# Fitting a nanobody to a peptidylprolyl isomerase

A protein surface made of both loops and strands poses a mixed chemical problem: polar groups that lose water on binding need new partners, while nonpolar groups need a complementary shape. The site considered here, on a peptidylprolyl isomerase from Mycobacteriales, has loops rich in glycine, serine and proline, and strands bearing hydrophobic side chains alongside an arginine and a glutamine. The binder is a nanobody of 119 residues, with three variable loops, CDR1 to CDR3. All structures and outcomes below are computed, and none has been measured.

Target sequence: MLAAPAFLAVAALAASCSSGTAAQSAPGAAGITCSYPDSGSPARPVDRPGSLNVPGYGTVPATLRTSAGEIGLTLDRSSAPCAVHSFASLVRQKYFVHTPCHRLTVPPAPVSLLQCGDPTGTGAGGPGYAVQDEPPTGLVPADGDPGAVVYPRGTVALSNHGVPDSGGSQFFLVYQDSPLPPTFSVLGQVDAASLPVLDAIVEAGADSATSPGDGHPLTPVTLQAVVLPAG

Starting nanobody: EVQLVESGGGLVQAGGSLRLSCAASGFTFSDYHMGWYRQAPGKQRVVVASILSNGHTLYPDSVKGRFTISRDNAKNTVYLQMNSLKPEDTAVYYCAKSRAIDFGVGAHWGQGTQVTVSS

Computed backbone of the complex, before any changes:
Amino acid sequence: MLAAPAFLAVAALAASCSSGTAAQSAPGAAGITCSYPDSGSPARPVDRPGSLNVPGYGTVPATLRTSAGEIGLTLDRSSAPCAVHSFASLVRQKYFVHTPCHRLTVPPAPVSLLQCGDPTGTGAGGPGYAVQDEPPTGLVPADGDPGAVVYPRGTVALSNHGVPDSGGSQFFLVYQDSPLPPTFSVLGQVDAASLPVLDAIVEAGADSATSPGDGHPLTPVTLQAVVLPAG
Amino acid sequence: EVQLVESGGGLVQAGGSLRLSCAASGFTFSDYHMGWYRQAPGKQRVVVASILSNGHTLYPDSVKGRFTISRDNAKNTVYLQMNSLKPEDTAVYYCAKSRAIDFGVGAHWGQGTQVTVSS
């Protein structure tokens, strides 16, 4: 007498298809999840950008309308999608209106940049949130400095305060190839037609308020507006 | 001329505390960001704390909650309070000033003060 009931093992189909989670796709695909944690007090009231479904590809034209002329930018979401998303959000909220470019480096300083994007003009101001680091991957190592890569003339990058993930609203424009740590997220490039405007700012010179060749533009530079195309 | 002079280092047992000081001169102290860096033997110099000219403080995760940076603009002095010290905190600690994009580029450095944490 064999009485074994056949157990139909209901295989619990753990088909947890995560098919609805495309936000963490590879560069140049569907949206990305970004982190914008609280960091300090905002230099002026502004909302943090949305963290979900951030575009990871495409270019975003922007225009810096400065007291020294217009500087066109071509931003590249595939380079630093979270940093570009934050920059665009700040622009649409008019965060940069009447904001100075508070720092210019000229010879004998070892780097060649114009730094902007702090409404307080002190170098300490930011949007009240931090932007995660998105370090560049294609820059050439600097000769004689194993901790540096070359940021080419025309690079637009997000500034930080030396601590990981400390970027905010401040950014810099590179007017001559510069050796810097590989820790600055590259937002994009200054449009070639606009490089002469940047060069004219540089030619007017800087004081040495920080160190030799590192200080304020001698001719003040103010972001009167920053303009993005609609959408 | 810019001068940064660190003090307050020494030997301490694990779990102990130290307070580092950095006396600054030769510049308008209140206009600058200040920071503490450390360098262990055979390793690169790394940031352990930053304090911006507006008083905002920043810490890497390795020291957050244990280290506190502060500044006294009237005394031209920056401090690092180090609590719950670990043998891994053994290093030479350097004060830095900067208005730079980061404290590593264009920064001016002190001579450093040795911190040794015994197990």

Residues are numbered sequentially along each chain, without an antibody numbering scheme. Each round alters the best design so far, called the reference, and is compared with it. Replacements are carried forward only when the variant improves on the reference.

## Round 1: L52F and H56Y

In the binder's CDR2, L52 rests against target A124 and H161, while H56 touches target S39 and G40 and hydrogen-bonds to the serine. Both become larger aromatic residues. What follows for binding is a large predicted impairment.

The variant has no reliable placement on the target. The added bulk may crowd the loops, but neither replacement can be blamed separately.

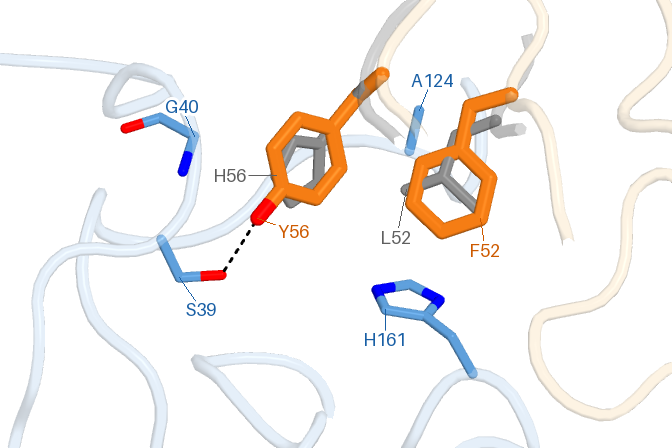
L52F and H56Y, with old side chains in gray, new ones in orange, and target S39, G40, A124 and H161 in blue. Dashes in these pictures mark polar contacts in a single prediction; the description keeps to bonds found in a majority of the models.

## Round 2: H33Y and L52V

Binder H33, in CDR1, hydrogen-bonds to the backbone of target G123 and shares target A124 with binder L52. Enlarging the histidine to tyrosine while shortening the leucine to valine sharply lowers predicted affinity.

No dependable bound structure emerges, so there are no new contacts to explain the loss.

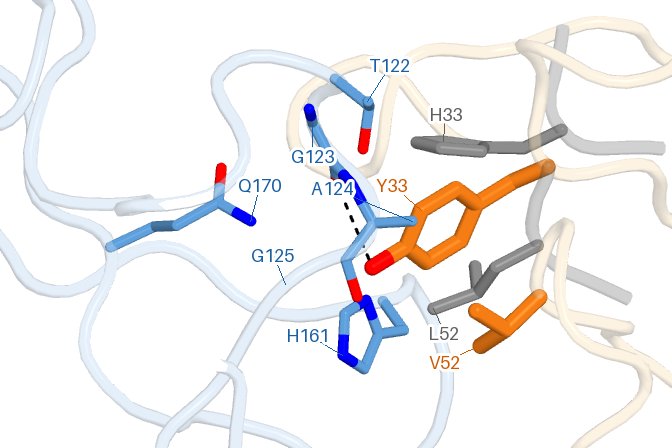
H33Y and L52V near target G123, A124 and H161.

## Round 3: L58T and I101W

Binder L58 lies against target H161, V163 and S166, and binder I101, in CDR3, grazes target N160, H161 and G162. With threonine and tryptophan in their places, predicted binding falls far below that of the reference.

The binding geometry is uncertain. Threonine may supply too little nonpolar surface, tryptophan may need too much room, or both.

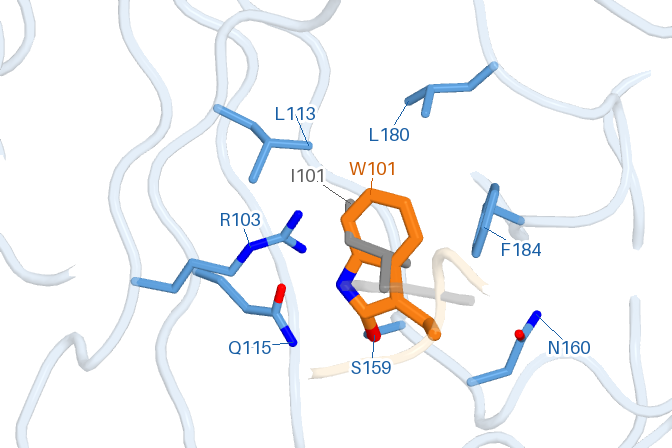
I101W among target R103, L113, Q115 and F184.

## Round 4: H56Y and I101L

Tyrosine replaces binder H56, the partner of target S39 and G40, and leucine replaces binder I101, which brushes target N160 to G162. Relative to the reference, the pair weakens the modelled association.

Binder Y56 still touches both residues, but hydrogen-bonds to the G40 backbone instead of S39. Binder L101 meets target S159, and binder S50 gains a hydrogen bond to the backbone of target H161. Losing the bond to S39 may matter, although these mixed changes do not identify a cause.

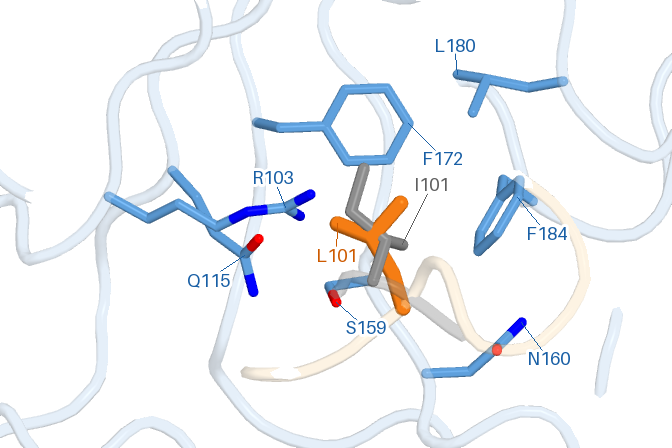
I101L with target S159, N160, F172 and F184.

## Round 5: L52V

Binder L52, which contacts target A124 and H161, is now shortened on its own. The nanobody carrying valine underperforms the reference in predicted binding.

V52 keeps both partners, and binder P60 gains a contact with target P164, so the pairings alone do not explain the decline. Leucine's longer reach probably gives a closer fit.

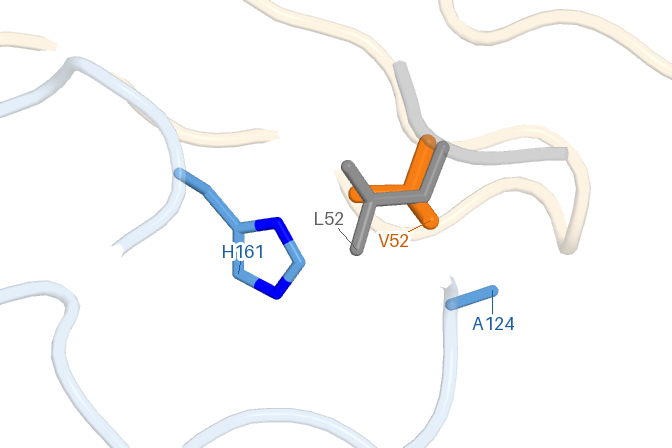
L52V beside target A124 and H161.

## Round 6: L52N and V105M

Asparagine replaces binder L52 next to target A124 and H161. Methionine replaces binder V105, which only skims target V111, L180 and P181. The computed effect is to weaken binding greatly.

The complex cannot be modelled with confidence. A polar amide may be costly to bury where leucine sits, though the methionine could also contribute.

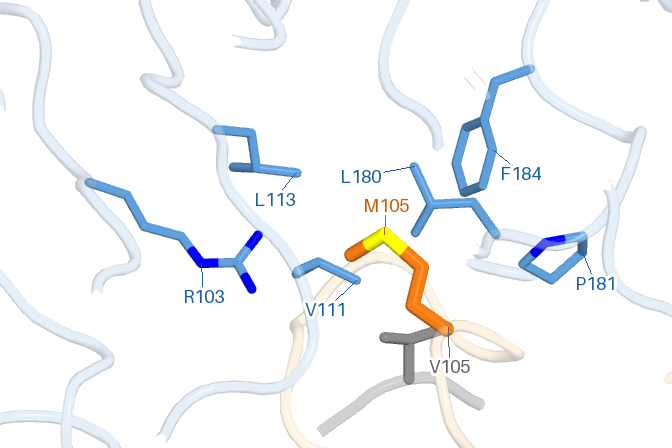
V105M near target V111, L180 and P181.

## Round 7: R99L

Binder R99, in CDR3, leans on target T210 and is changed to leucine. Essentially no net effect on binding is predicted.

L99 touches target H216 and uses its own backbone to hydrogen-bond to T210, suggesting that a positive charge is dispensable here. The starting nanobody remains the reference.

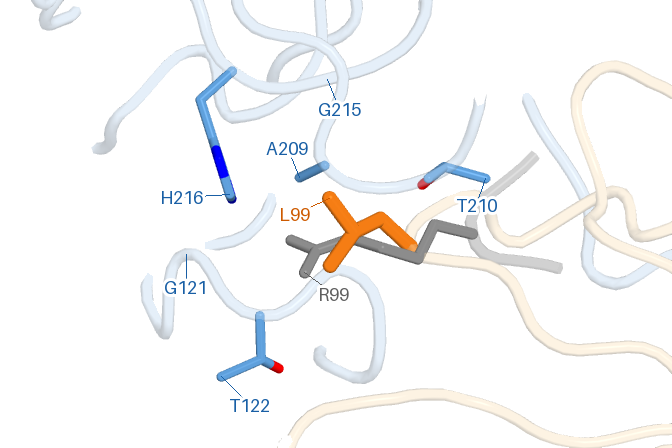
R99L with target A209, T210 and H216.

## Round 8: A107I

Binder A107, in CDR3, has no persistent contact with the target. Replacing it with isoleucine raises predicted affinity.

I107 has no lasting contact either, so the interface offers no direct explanation. A larger, branched side chain might help hold CDR3 in shape, but this is conjecture. A107I is carried into the new reference.

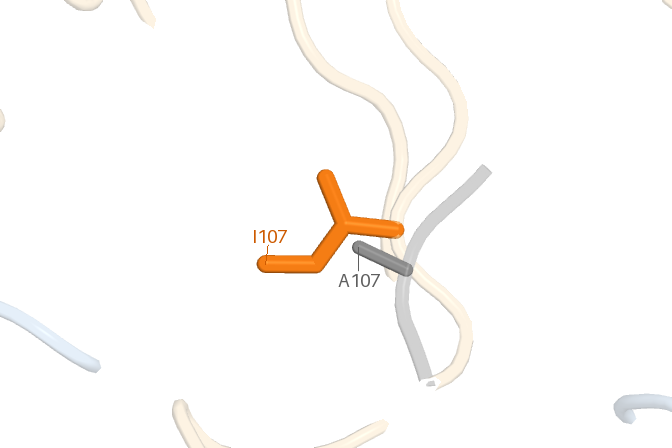
A107I, with no target residue near enough to be drawn.

## Round 9: Y32L and R99K

In the reference, binder Y32 lightly touches target A209 and T210, and binder R99 rests on T210. Introducing leucine and lysine, respectively, leaves predicted binding about level with the reference.

L32 has no regular partner, while K99 preserves the T210 contact. Both positions appear tolerant, but neither replacement is retained.

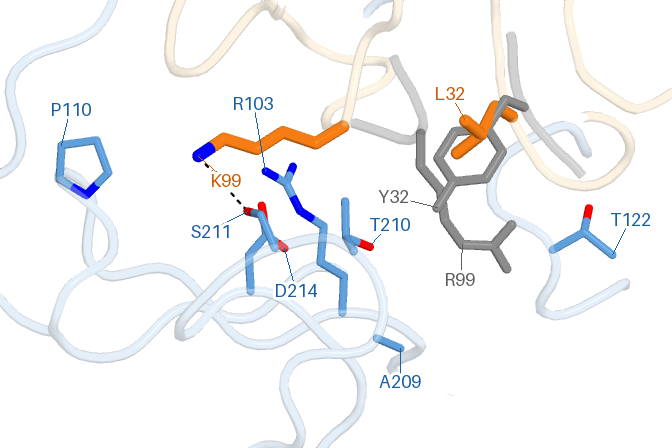
Y32L and R99K near target A209, T210 and D214.

## Round 10: S50R and S53H

Two serines in the binder's CDR2 scarcely reach the target: S50 approaches target H161 and V163, and S53 approaches target A124. Replacing them with arginine and histidine strengthens the modelled association relative to the reference.

Binder R50 hydrogen-bonds to the backbone of target H161 and lies along V163. Binder H53 hydrogen-bonds to the backbone of target T122 and contacts T122 and A124. The longer side chains plausibly reach backbone groups that serine cannot, outweighing a hydrogen bond lost between binder N54 and the backbone of target A124. Both join the reference, their separate contributions unknown.

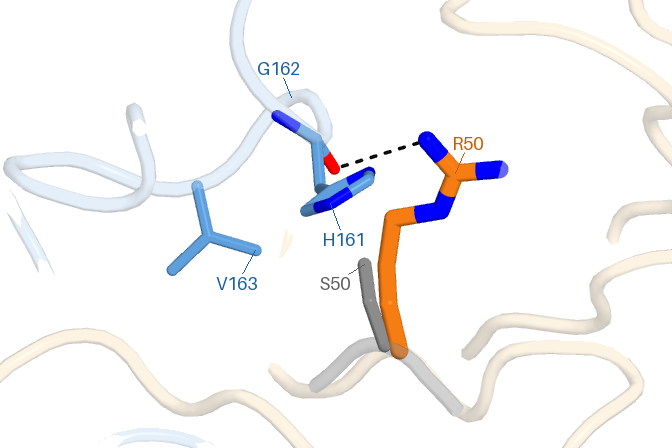
S50R beside target H161, G162 and V163.

## Round 11: N54F and F103L

Binder N54 contacts target A124, and binder F103 sits against target R103, L113, L180 and F184. The variant with phenylalanine at 54 and leucine at 103 falls far short of the reference in predicted binding.

Its position on the target is unresolved. Removing a ring from a largely hydrophobic patch could be responsible, as could forcing one against the A124 loop.

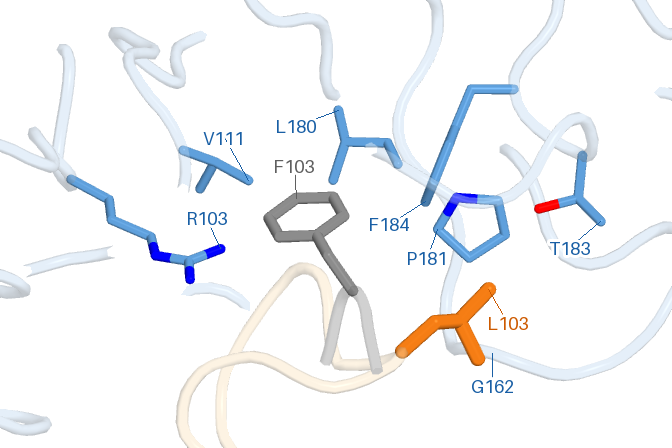
F103L with target R103, L180, P181 and F184.

## Round 12: H33D and I101L

Binder H33 now only grazes target G123 and A124. Binder I101 contacts target N160 and H161, and its backbone hydrogen-bonds to target R103. The predicted effect of aspartate at 33 and leucine at 101 is to strengthen binding.

Binder D33 makes no sustained contact, but L101 settles against target L113, F172 and F184, and binder R50 adds a contact with target G162. Leucine's different branching may suit this hydrophobic cluster. In round 4, however, the same replacement meets S159 in a variant predicted to bind less well, so any benefit seems to depend on context, and H33D may contribute. Both replacements are kept.

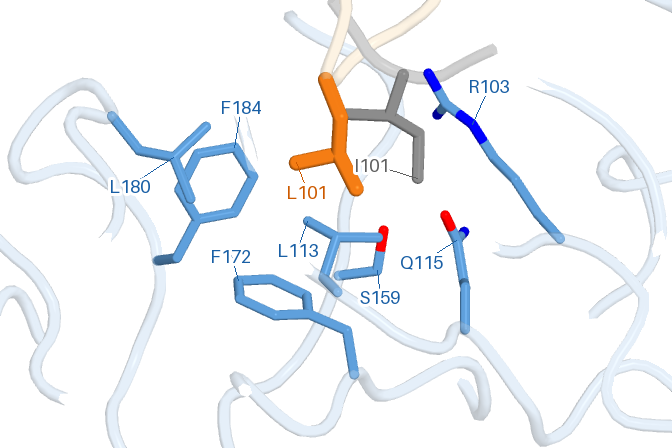
I101L near target L113, F172 and F184, with the old binder superimposed on the new pose.

## Round 13: R50T and L52Y

Binder R50 hydrogen-bonds to the backbone of target H161 and touches G162 and V163, while binder L52 spans target A124 and H161. They are changed to threonine and tyrosine. A severe impairment of predicted binding follows.

T50 has no stable contact, and Y52 merely brushes H161. Binder H53 loses target T122, and binder N54 loses its packing against target A124. New contacts from binder D102 to target H161 and binder V105 to target V111 apparently fail to compensate. Shorter reach at 50 and extra bulk at 52 may together unseat CDR2.

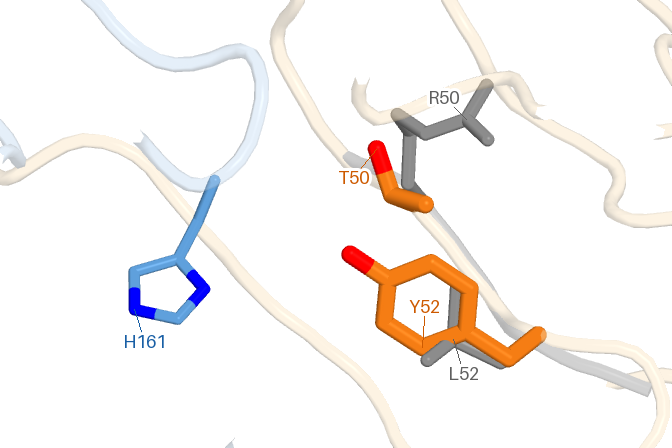
R50T and L52Y beside target H161, with the old binder superimposed on the new pose.

## Round 14: L58V

Binder L58, in contact with target H161, V163 and S166, is shortened to valine. The calculation places this variant's binding far below that of the reference.

V58 retains only V163. Binder R50 and N54 also lose their packing against target G162 and A124, respectively, and binder H56 loses a hydrogen bond to the backbone of target G40. Leucine's length therefore seems to help seat much of CDR2, consistent with the result for threonine in round 3.

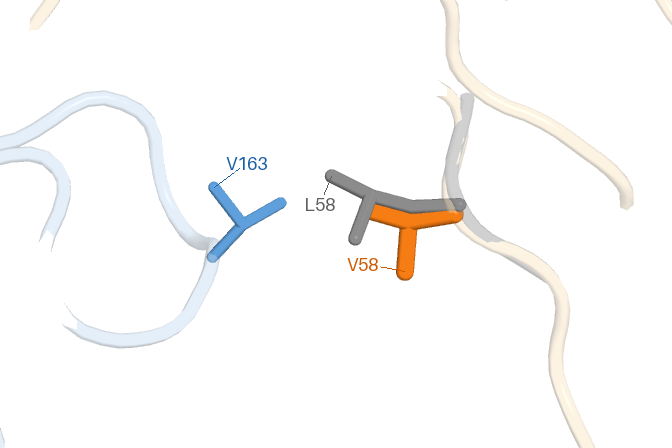
L58V beside target V163, with the old binder superimposed on the new pose.

## H33D, S50R, S53H, I101L and A107I together

The best design is the reference established in round 12. It is predicted to bind far better than the starting nanobody, and its interface is modelled with confidence.

Final sequence: EVQLVESGGGLVQAGGSLRLSCAASGFTFSDYDMGWYRQAPGKQRVVVARILHNGHTLYPDSVKGRFTISRDNAKNTVYLQMNSLKPEDTAVYYCAKSRALDFGVGIHWGQGTQVTVSS

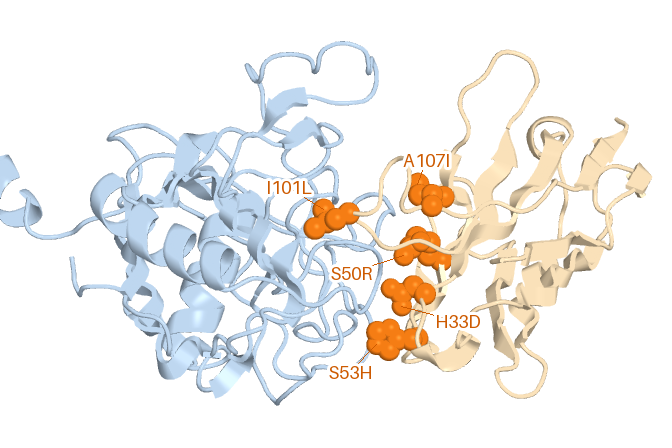
The final complex, with the target in pale blue, the binder in pale orange, and side chains that differ from the start as orange spheres.

Against the target's loops, the predictions favor leucine at binder positions 52 and 58, both touching target H161. They also favor polar side chains with enough reach to hydrogen-bond: binder R50 to the backbone of target H161, together with binder H53 to target T122. Binder N54 and H56 extend this network to target A124, S39 and G40, while framework V47 adds packing against target V163.

Against the strands and their neighbors, the favored chemistry is mostly hydrophobic. Binder L101 meets target L113, F172 and F184, binder F103 covers target L180, P181 and F184, and binder V105 touches target P110. Binder D102 supplies a salt bridge to target R103. Isoleucine is preferred to alanine at binder position 107 despite lacking a steady contact, and positions 32 and 99 tolerate the replacements tried.

The clearest change to avoid, according to the predictions, is shortening either CDR2 leucine. Aromatic or polar replacements at binder position 52, larger rings at 33, 54, 56 or 101, and loss of the ring at 103 are also suspect, although that evidence comes only from paired replacements.